Biochemist: The target is a metallopeptidase from Sulfolobaceae, possibly a single domain: MPSQGIIIDIVLNDIRRVVKDKLGKEVEGVKVMVVNYLPPTILAYVKANDNTIYVNYQQYMRAKNMGYEYEYLFVVILHEYLHLVGIADEREVRRIDLEIVQDKFKENSIAYRIALDLTDPRDIYLKESQKFGRPNTFM

The starting design is a 93-residue minibinder: MSKKVKLFIDFLVDVAIDKLKALGLGKDEKKYKKELEKIKKKKTALEAVIAFLKTTKKIIKDLEKKYGKGDYLIGLKRLYNIAYDQAQVYASQ

Backbone model:
């Protein structure tokens, strides 16, 4: 399915601009598909030779219902977009995501909290009960 | 199998292939991709997920033997765990 609505387009444009400014890199023709077949621990993914970012419907709706649609989409789509511009290392993507989110939204923002929870350097020690929701991961 | 389940199986296979491509394995990449693509041909969800678990575990062991243990395998190991959890769901149906 193609891109879903105006907010996703706004988020994609914001991400493309910020990544171009920070890293000098961009990818054109990126599409977002919201899909319903992913387990709740997977927020999004990309695959080889495909400029589509696949976003988990259930987790996206949870964030939207809590009032953080833009912030959630920015953090999640940015992560996969960084893979698309050629950054394969998961830890490097998570670090850059957090840096960009900190710069754009500041440390007292919901977006920064989301990015921090998703980029914890101790991924193997995630504390499920103390977080916004269940531990989630990217692929 | 249902359309949703087939798309989930495709997700497992396609992401595993993407993670392997990122490792720069030369001829081994093509071999592993071929083995993983066969999983898309399985007729039931349980057969497909079990095949994915066996294939991915074998690939991880091969790579650890050749190149040692390390963070470069974290993505494949996480994908294995996702499939393992789902295999228990399919086995209970």
């Amino acid at each position: 399915m193609p891109s879903q609505g105006i907010i996703i387009d706004i988020v994609l444009n914001d991400i493309r601009r910020v990544v171009k400014d920070k890293l000098g890199k961009e990818v054109e023709g990126v599409k977002v598909m919201v899909v319903n077949y992913l387990p709740p621990t997977i927020l999004a993914y990309v695959k080889a030779n495909d400029n589509t970012i696949y976003v988990n419907y259930q987790q996206y709706m949870r964030a939207k219902n809590m009032g953080y649609e833009y912030e959630y989409l920015f953090v999640v789509i940015l992560h996969e977009y960084l893979h698309l511009v050629g950054i394969a290392d998961e830890r490097e993507v998570r670090r850059i995501d957090l840096e960009i989110v900190q710069d754009k939204f500041k440390e007292n923002s919901i977006a920064y909290r989301i990015a921090l929870d998703l980029t914890d350097p101790r991924d193997i020690y995630l504390k499920e009960s103390q977080k916004f929701g269940r531990p989630n991961t990217f692929m | 199998m249902s359309k949703k389940v087939k798309l989930f199986i495709d997700f497992l296979v396609d992401v595993a292939i993407d993670k392997l491509k990122a490792l720069g394995l030369g001829k081994d990449e093509k071999k592993y991709k071929k083995e993983l693509e066969k999983i898309k041909k399985k007729k039931t969800a349980l057969e497909a997920v079990i095949a994915f678990l066996k294939t991915t575990k074998k690939i991880i062991k091969d790579l650890e033997k050749k190149y040692g243990k390390g963070d470069y395998l974290i993505g494949l190991k996480r994908l294995y765990n996702i499939a393992y959890d789902q295999a228990q769901v399919y086995a209970s149906q």

Where do they meet?

Structural biologist: Mostly on target loops. Binder helix 1 lies along the target's Tyr37, Pro39, Tyr45 and Lys47, helix 4 approaches its Arg91 and Arg94, and both touch its Ile42 and Met139. These structures and binding effects are model predictions, so experiments might disagree.

Biochemist: The first trial gives the binder alanine in place of Val5, lysine in place of Tyr67 and Arg78, and leucine in place of Ile74. What happens?

Structural biologist: It ranks better and becomes the template for subsequent swaps. Of these positions, only 78 touches the target steadily. Arginine there forms a salt bridge with target Asp123 near the like-charged Arg94, while lysine rests against target Met139. That may help, though no swap is isolated.

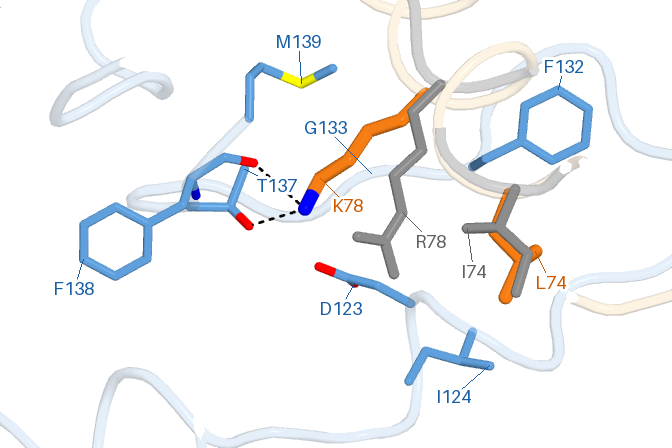
Lysine in place of Arg78 and leucine in place of Ile74 near target Asp123 and Met139, with old side chains gray, new ones orange and target residues blue. Here and below, any dashes link polar atoms that lie close in one sampled model; a bond that most other predictions lack is treated as absent in the text.

Biochemist: What about arginine in place of Lys4, glutamate in place of Ala22 and Lys78, and alanine in place of Leu79?

Structural biologist: That ranks far worse, with no reliable pose. Binder Lys78 and Leu79 both contact target Met139 in the template, so reversing one's charge and trimming the other may undo that packing.

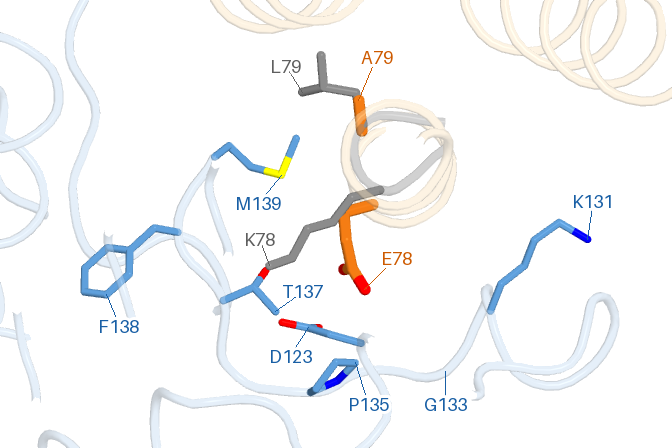
Glutamate in place of Lys78 and alanine in place of Leu79, near target Met139.

Biochemist: And arginine in place of Lys21, with aspartate in place of Tyr84?

Structural biologist: This is expected to be a stronger binder and becomes the template. Arg21 keeps the hydrogen bond to target Asn49 and adds packing against Ala48. Binder position 84 trades contact with target Lys131 for a salt bridge to target Lys127. Either could contribute.

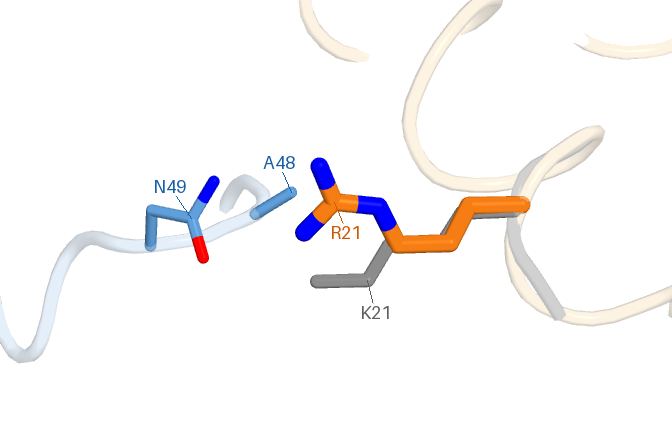
Arginine in place of Lys21, beside target Ala48 and Asn49.

Biochemist: Glutamate in place of Leu7, and tyrosine in place of Asp84?

Structural biologist: The pair ranks far worse. Glu7 still meets target Tyr37, but a carboxylate probably suits that ring less than leucine does. The bridge to target Lys127 disappears, the pose shifts, and binder Phe11 loses target Ile42.

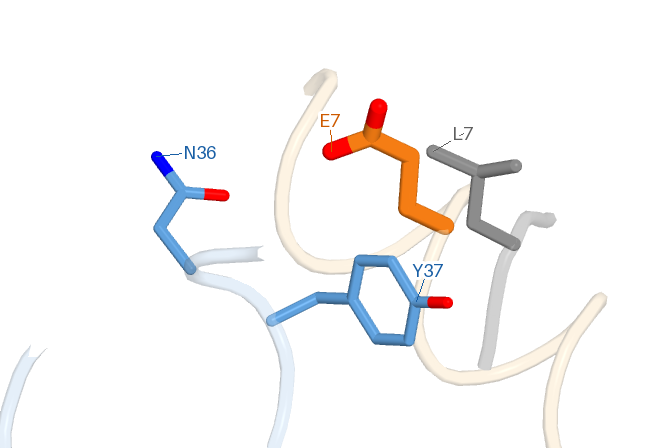
Glutamate in place of Leu7, beside target Asn36 and Tyr37.

Biochemist: How about tyrosine in place of Leu7, leucine in place of Phe8 and Ile82, and arginine in place of Lys78?

Structural biologist: A far weaker binder is expected. Positions 7 and 8 keep their partners, but 78 and 82 both let go of target Met139. New contacts elsewhere apparently fail to compensate.

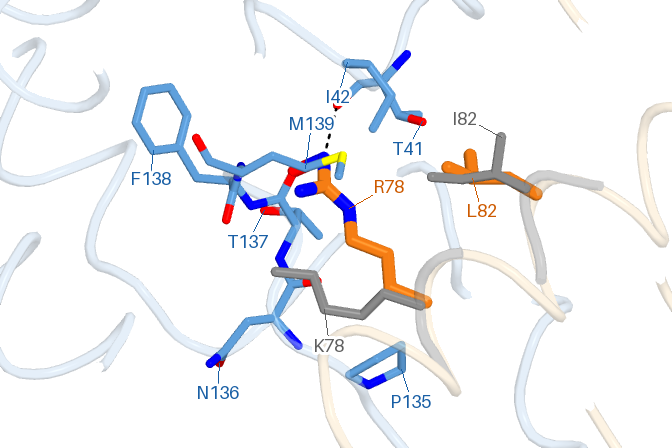
Arginine in place of Lys78 and leucine in place of Ile82, near target Ile42 and Met139.

Biochemist: Proline in place of Lys4, glutamine in place of Ala22, arginine in place of Lys78 and glutamate in place of Asp84?

Structural biologist: It ranks far worse. Arg78 still touches target Met139, but the binder loses its links to target Asp123, Thr137 and Lys127. Pro4 only grazes target Tyr37 and may disturb helix 1.

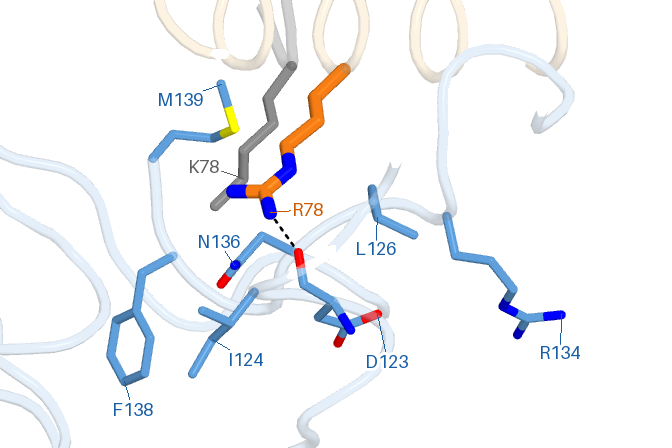
Arginine in place of Lys78, near target Asp123, Asn136 and Met139.

Biochemist: What comes of threonine in place of Phe8, tyrosine in place of Gly75, and tryptophan in place of Leu79 and Asn81?

Structural biologist: This trial ranks far worse, and its placement is uncertain. In the template, binder Gly75 and Leu79 lie by target Met139, and Asn81 against target Leu126. Large rings may crowd this face of helix 4.

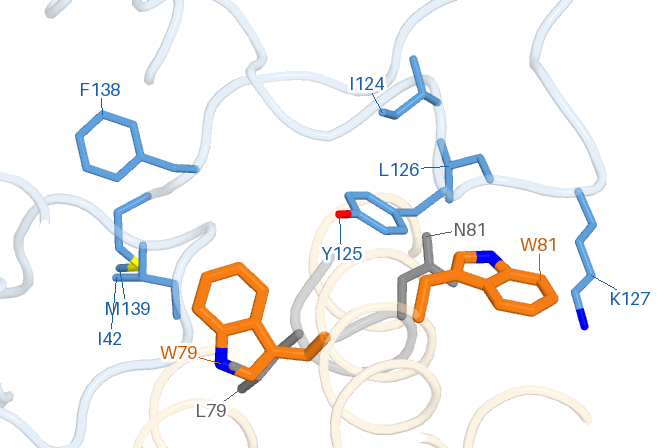
Tryptophan in place of Leu79 and Asn81, near target Leu126 and Met139.

Biochemist: Glutamate in place of Val15, leucine in place of Asp18, isoleucine in place of Arg21 and serine in place of Leu79?

Structural biologist: That is expected to be a far weaker binder, and no dependable pose emerges. Polar groups replace the hydrophobic cover on target Tyr45 and Met139, a likely cost. Leucine's side chain also cannot reproduce aspartate's hydrogen bond to the backbone of target Ala48.

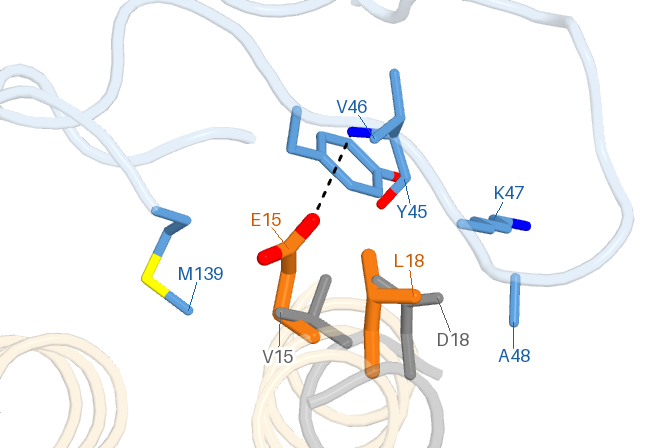
Leucine in place of Asp18 and glutamate in place of Val15, near target Tyr45 and Ala48.

Biochemist: And glutamate in place of Lys6 and Asp10, valine in place of Arg21, and glutamine in place of Asp85?

Structural biologist: It ranks better, making it the template. Glu6 and Glu10 have no steady target partners, Val21 gives up target Ala48 and Asn49, and Gln85 just brushes target Thr41. Binder Asp71 exchanges its salt bridge with target Arg91 for a hydrogen bond to the backbone of target Glu90. These contacts do not readily explain the gain.

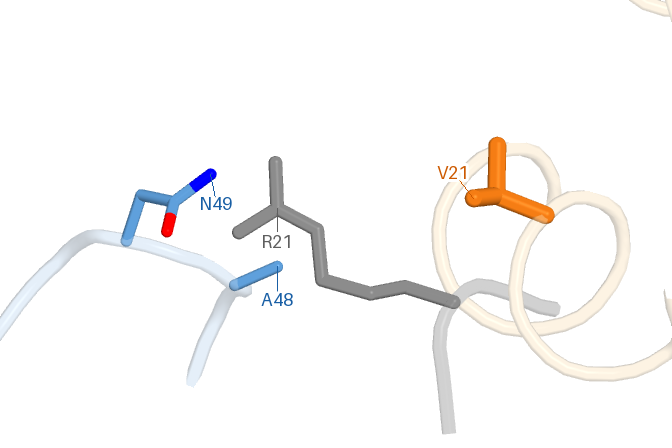
Valine in place of Arg21, near target Ala48 and Asn49.

Biochemist: Arginine in place of Leu7 and Asn81, methionine in place of Phe8, and leucine in place of Phe11?

Structural biologist: The design ranks far worse and cannot be placed reliably. The template's Phe11 nestles among target Tyr37, Leu38, Ile42, Tyr45 and Met139, while its Phe8 covers target Pro39. Removing both rings and adding charge nearby probably disrupts this hydrophobic patch.

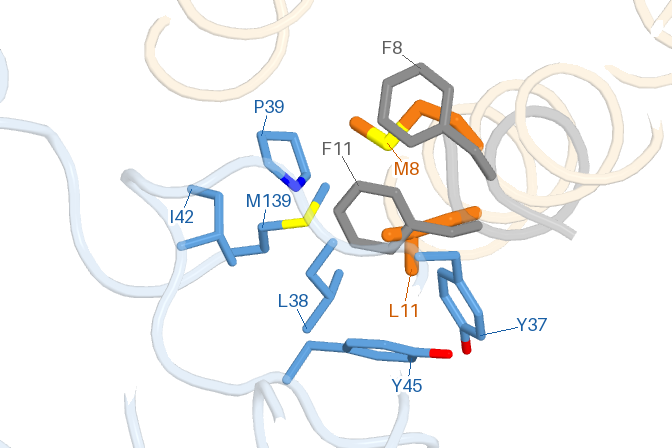
Leucine in place of Phe11 and methionine in place of Phe8, near target Pro39 and Tyr45.

Biochemist: What about methionine in place of Phe11, with arginine in place of Lys78?

Structural biologist: Together they rank far worse. Met11 loses target Tyr37 and Met139, and Arg78 also leaves that target methionine. A flexible chain may fill the patch less well than a ring, though either swap could be responsible.

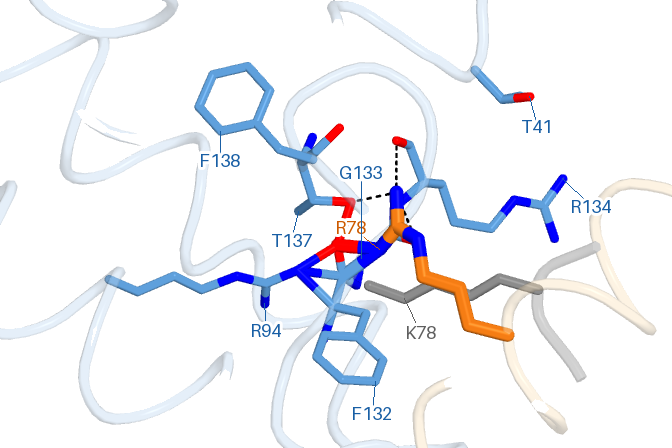
Arginine in place of Lys78, near target Arg94, Phe132 and Thr137.

Biochemist: Glutamate in place of Lys4, Asp71 and Lys77, and aspartate in place of Leu74?

Structural biologist: A weaker binder is expected. Glu71 pairs with target Arg91 but loses the backbone bond to target Glu90, and Glu77 drops the contact with target Phe132. An added salt bridge seems insufficient here.

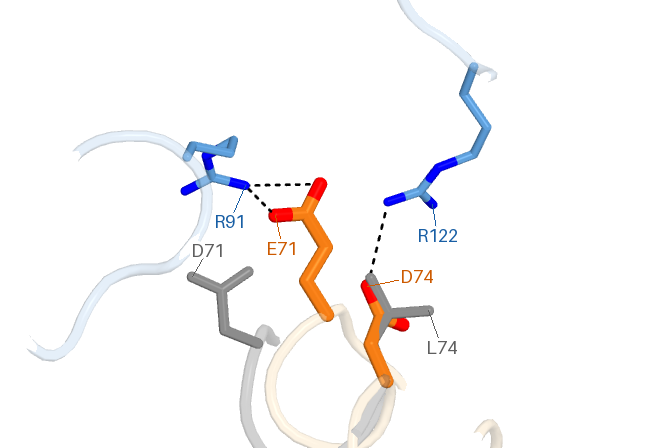
Glutamate in place of Asp71 and aspartate in place of Leu74 near target Arg91, with the old binder laid onto the new pose.

Biochemist: Threonine in place of Asp71, and tyrosine in place of Asp84?

Structural biologist: That ranks worse. Thr71 loses target Asp89 and Glu90, and the binder shifts. Position 84 has no steady contact before or after, so the missing backbone bond is a plausible cause.

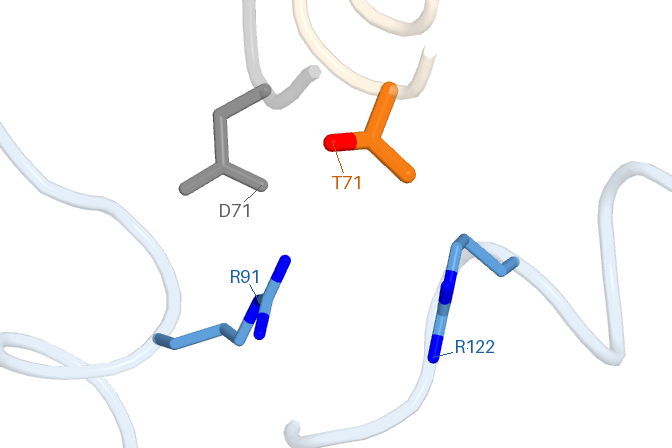
Threonine in place of Asp71 near target Arg91 and Arg122, with the old binder laid onto the new pose.

Biochemist: How about tyrosine in place of Lys4 and Leu74, arginine in place of Lys78, and aspartate in place of Gln85?

Structural biologist: It is expected to be a far weaker binder. Yet Tyr4 gains a hydrogen bond to target Asn36, Tyr74 to target Arg94, and Arg78 to the target backbone. The pose moves, separating position 78 from target Met139 and breaking Asp71's bond to target Glu90, which may outweigh those gains.

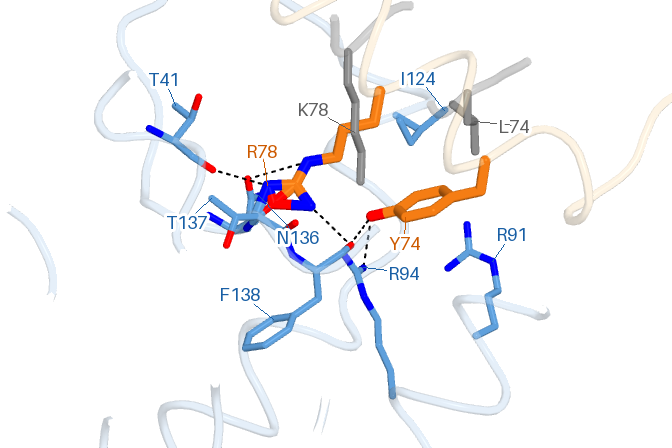
Arginine in place of Lys78 and tyrosine in place of Leu74, near target Arg94 and Asn136.

Biochemist: Glutamate in place of Lys77, with tyrosine in place of Asp84?

Structural biologist: This one ranks worse. Position 77 loses target Phe132, perhaps because glutamate offers the ring less hydrocarbon than lysine does. Tyr84 finds no steady partner, and the shifted pose lacks the backbone bond to target Glu90.

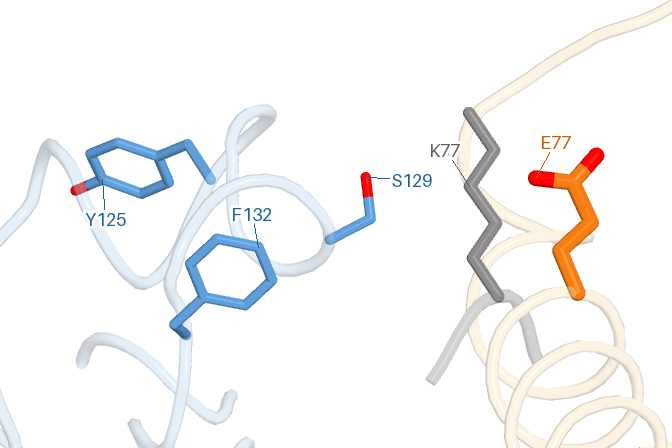
Glutamate in place of Lys77, near target Phe132.

Biochemist: And tryptophan in place of Phe11, with proline in place of Asp71?

Structural biologist: The expectation is a weaker binder. Trp11 gains target Pro39 but loses Met139, while Pro71 makes no steady contact. Either the larger ring or the lost hydrogen bond could account for the accompanying shift in pose.

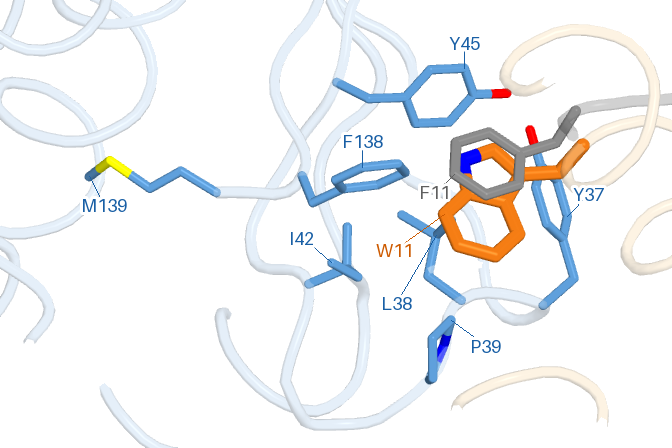
Tryptophan in place of Phe11, near target Pro39, Tyr45 and Met139.

Biochemist: Which design is best overall?

Structural biologist: The template carrying the first, third and ninth trials, which ranks far better than the start: MSKKAELFIEFLVDVAIDKLVALGLGKDEKKYKKELEKIKKKKTALEAVIAFLKTTKKIIKDLEKKKGKGDYLLGLKKLYNIADQQAQVYASQ

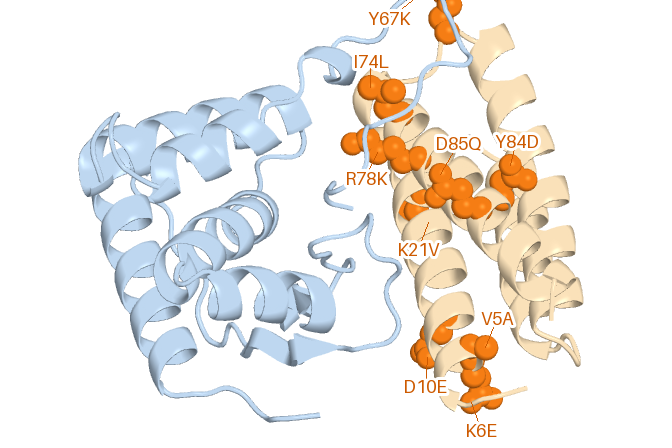
The final complex, target pale blue and binder pale orange, with side chains that differ from the start as orange spheres.

Biochemist: So what does this target want from a binder?

Structural biologist: The predictions favor a hydrophobic face on helix 1: Leu7 against target Tyr37, Phe8 over target Pro39, and Phe11 and Val15 against target Tyr45 and Met139. Alongside, binder Asp14 pairs with target Lys47, and binder Asp18 bonds to the backbone of target Ala48.

On helix 4, they favor Lys78 and Leu79 against target Met139, Ile82 on target Ile42, Lys77 and Asn81 on target Phe132, and a short acid at 71 for the backbone of target Glu90.

They disfavor designs with charged or small polar groups in the hydrophobic patch, bulky rings on helix 4, replacements for Phe11, or arginine or glutamate at 78. Every swap comes with others, so each preference is an inference, but preserving the packing around target Met139 looks more useful than collecting extra polar contacts.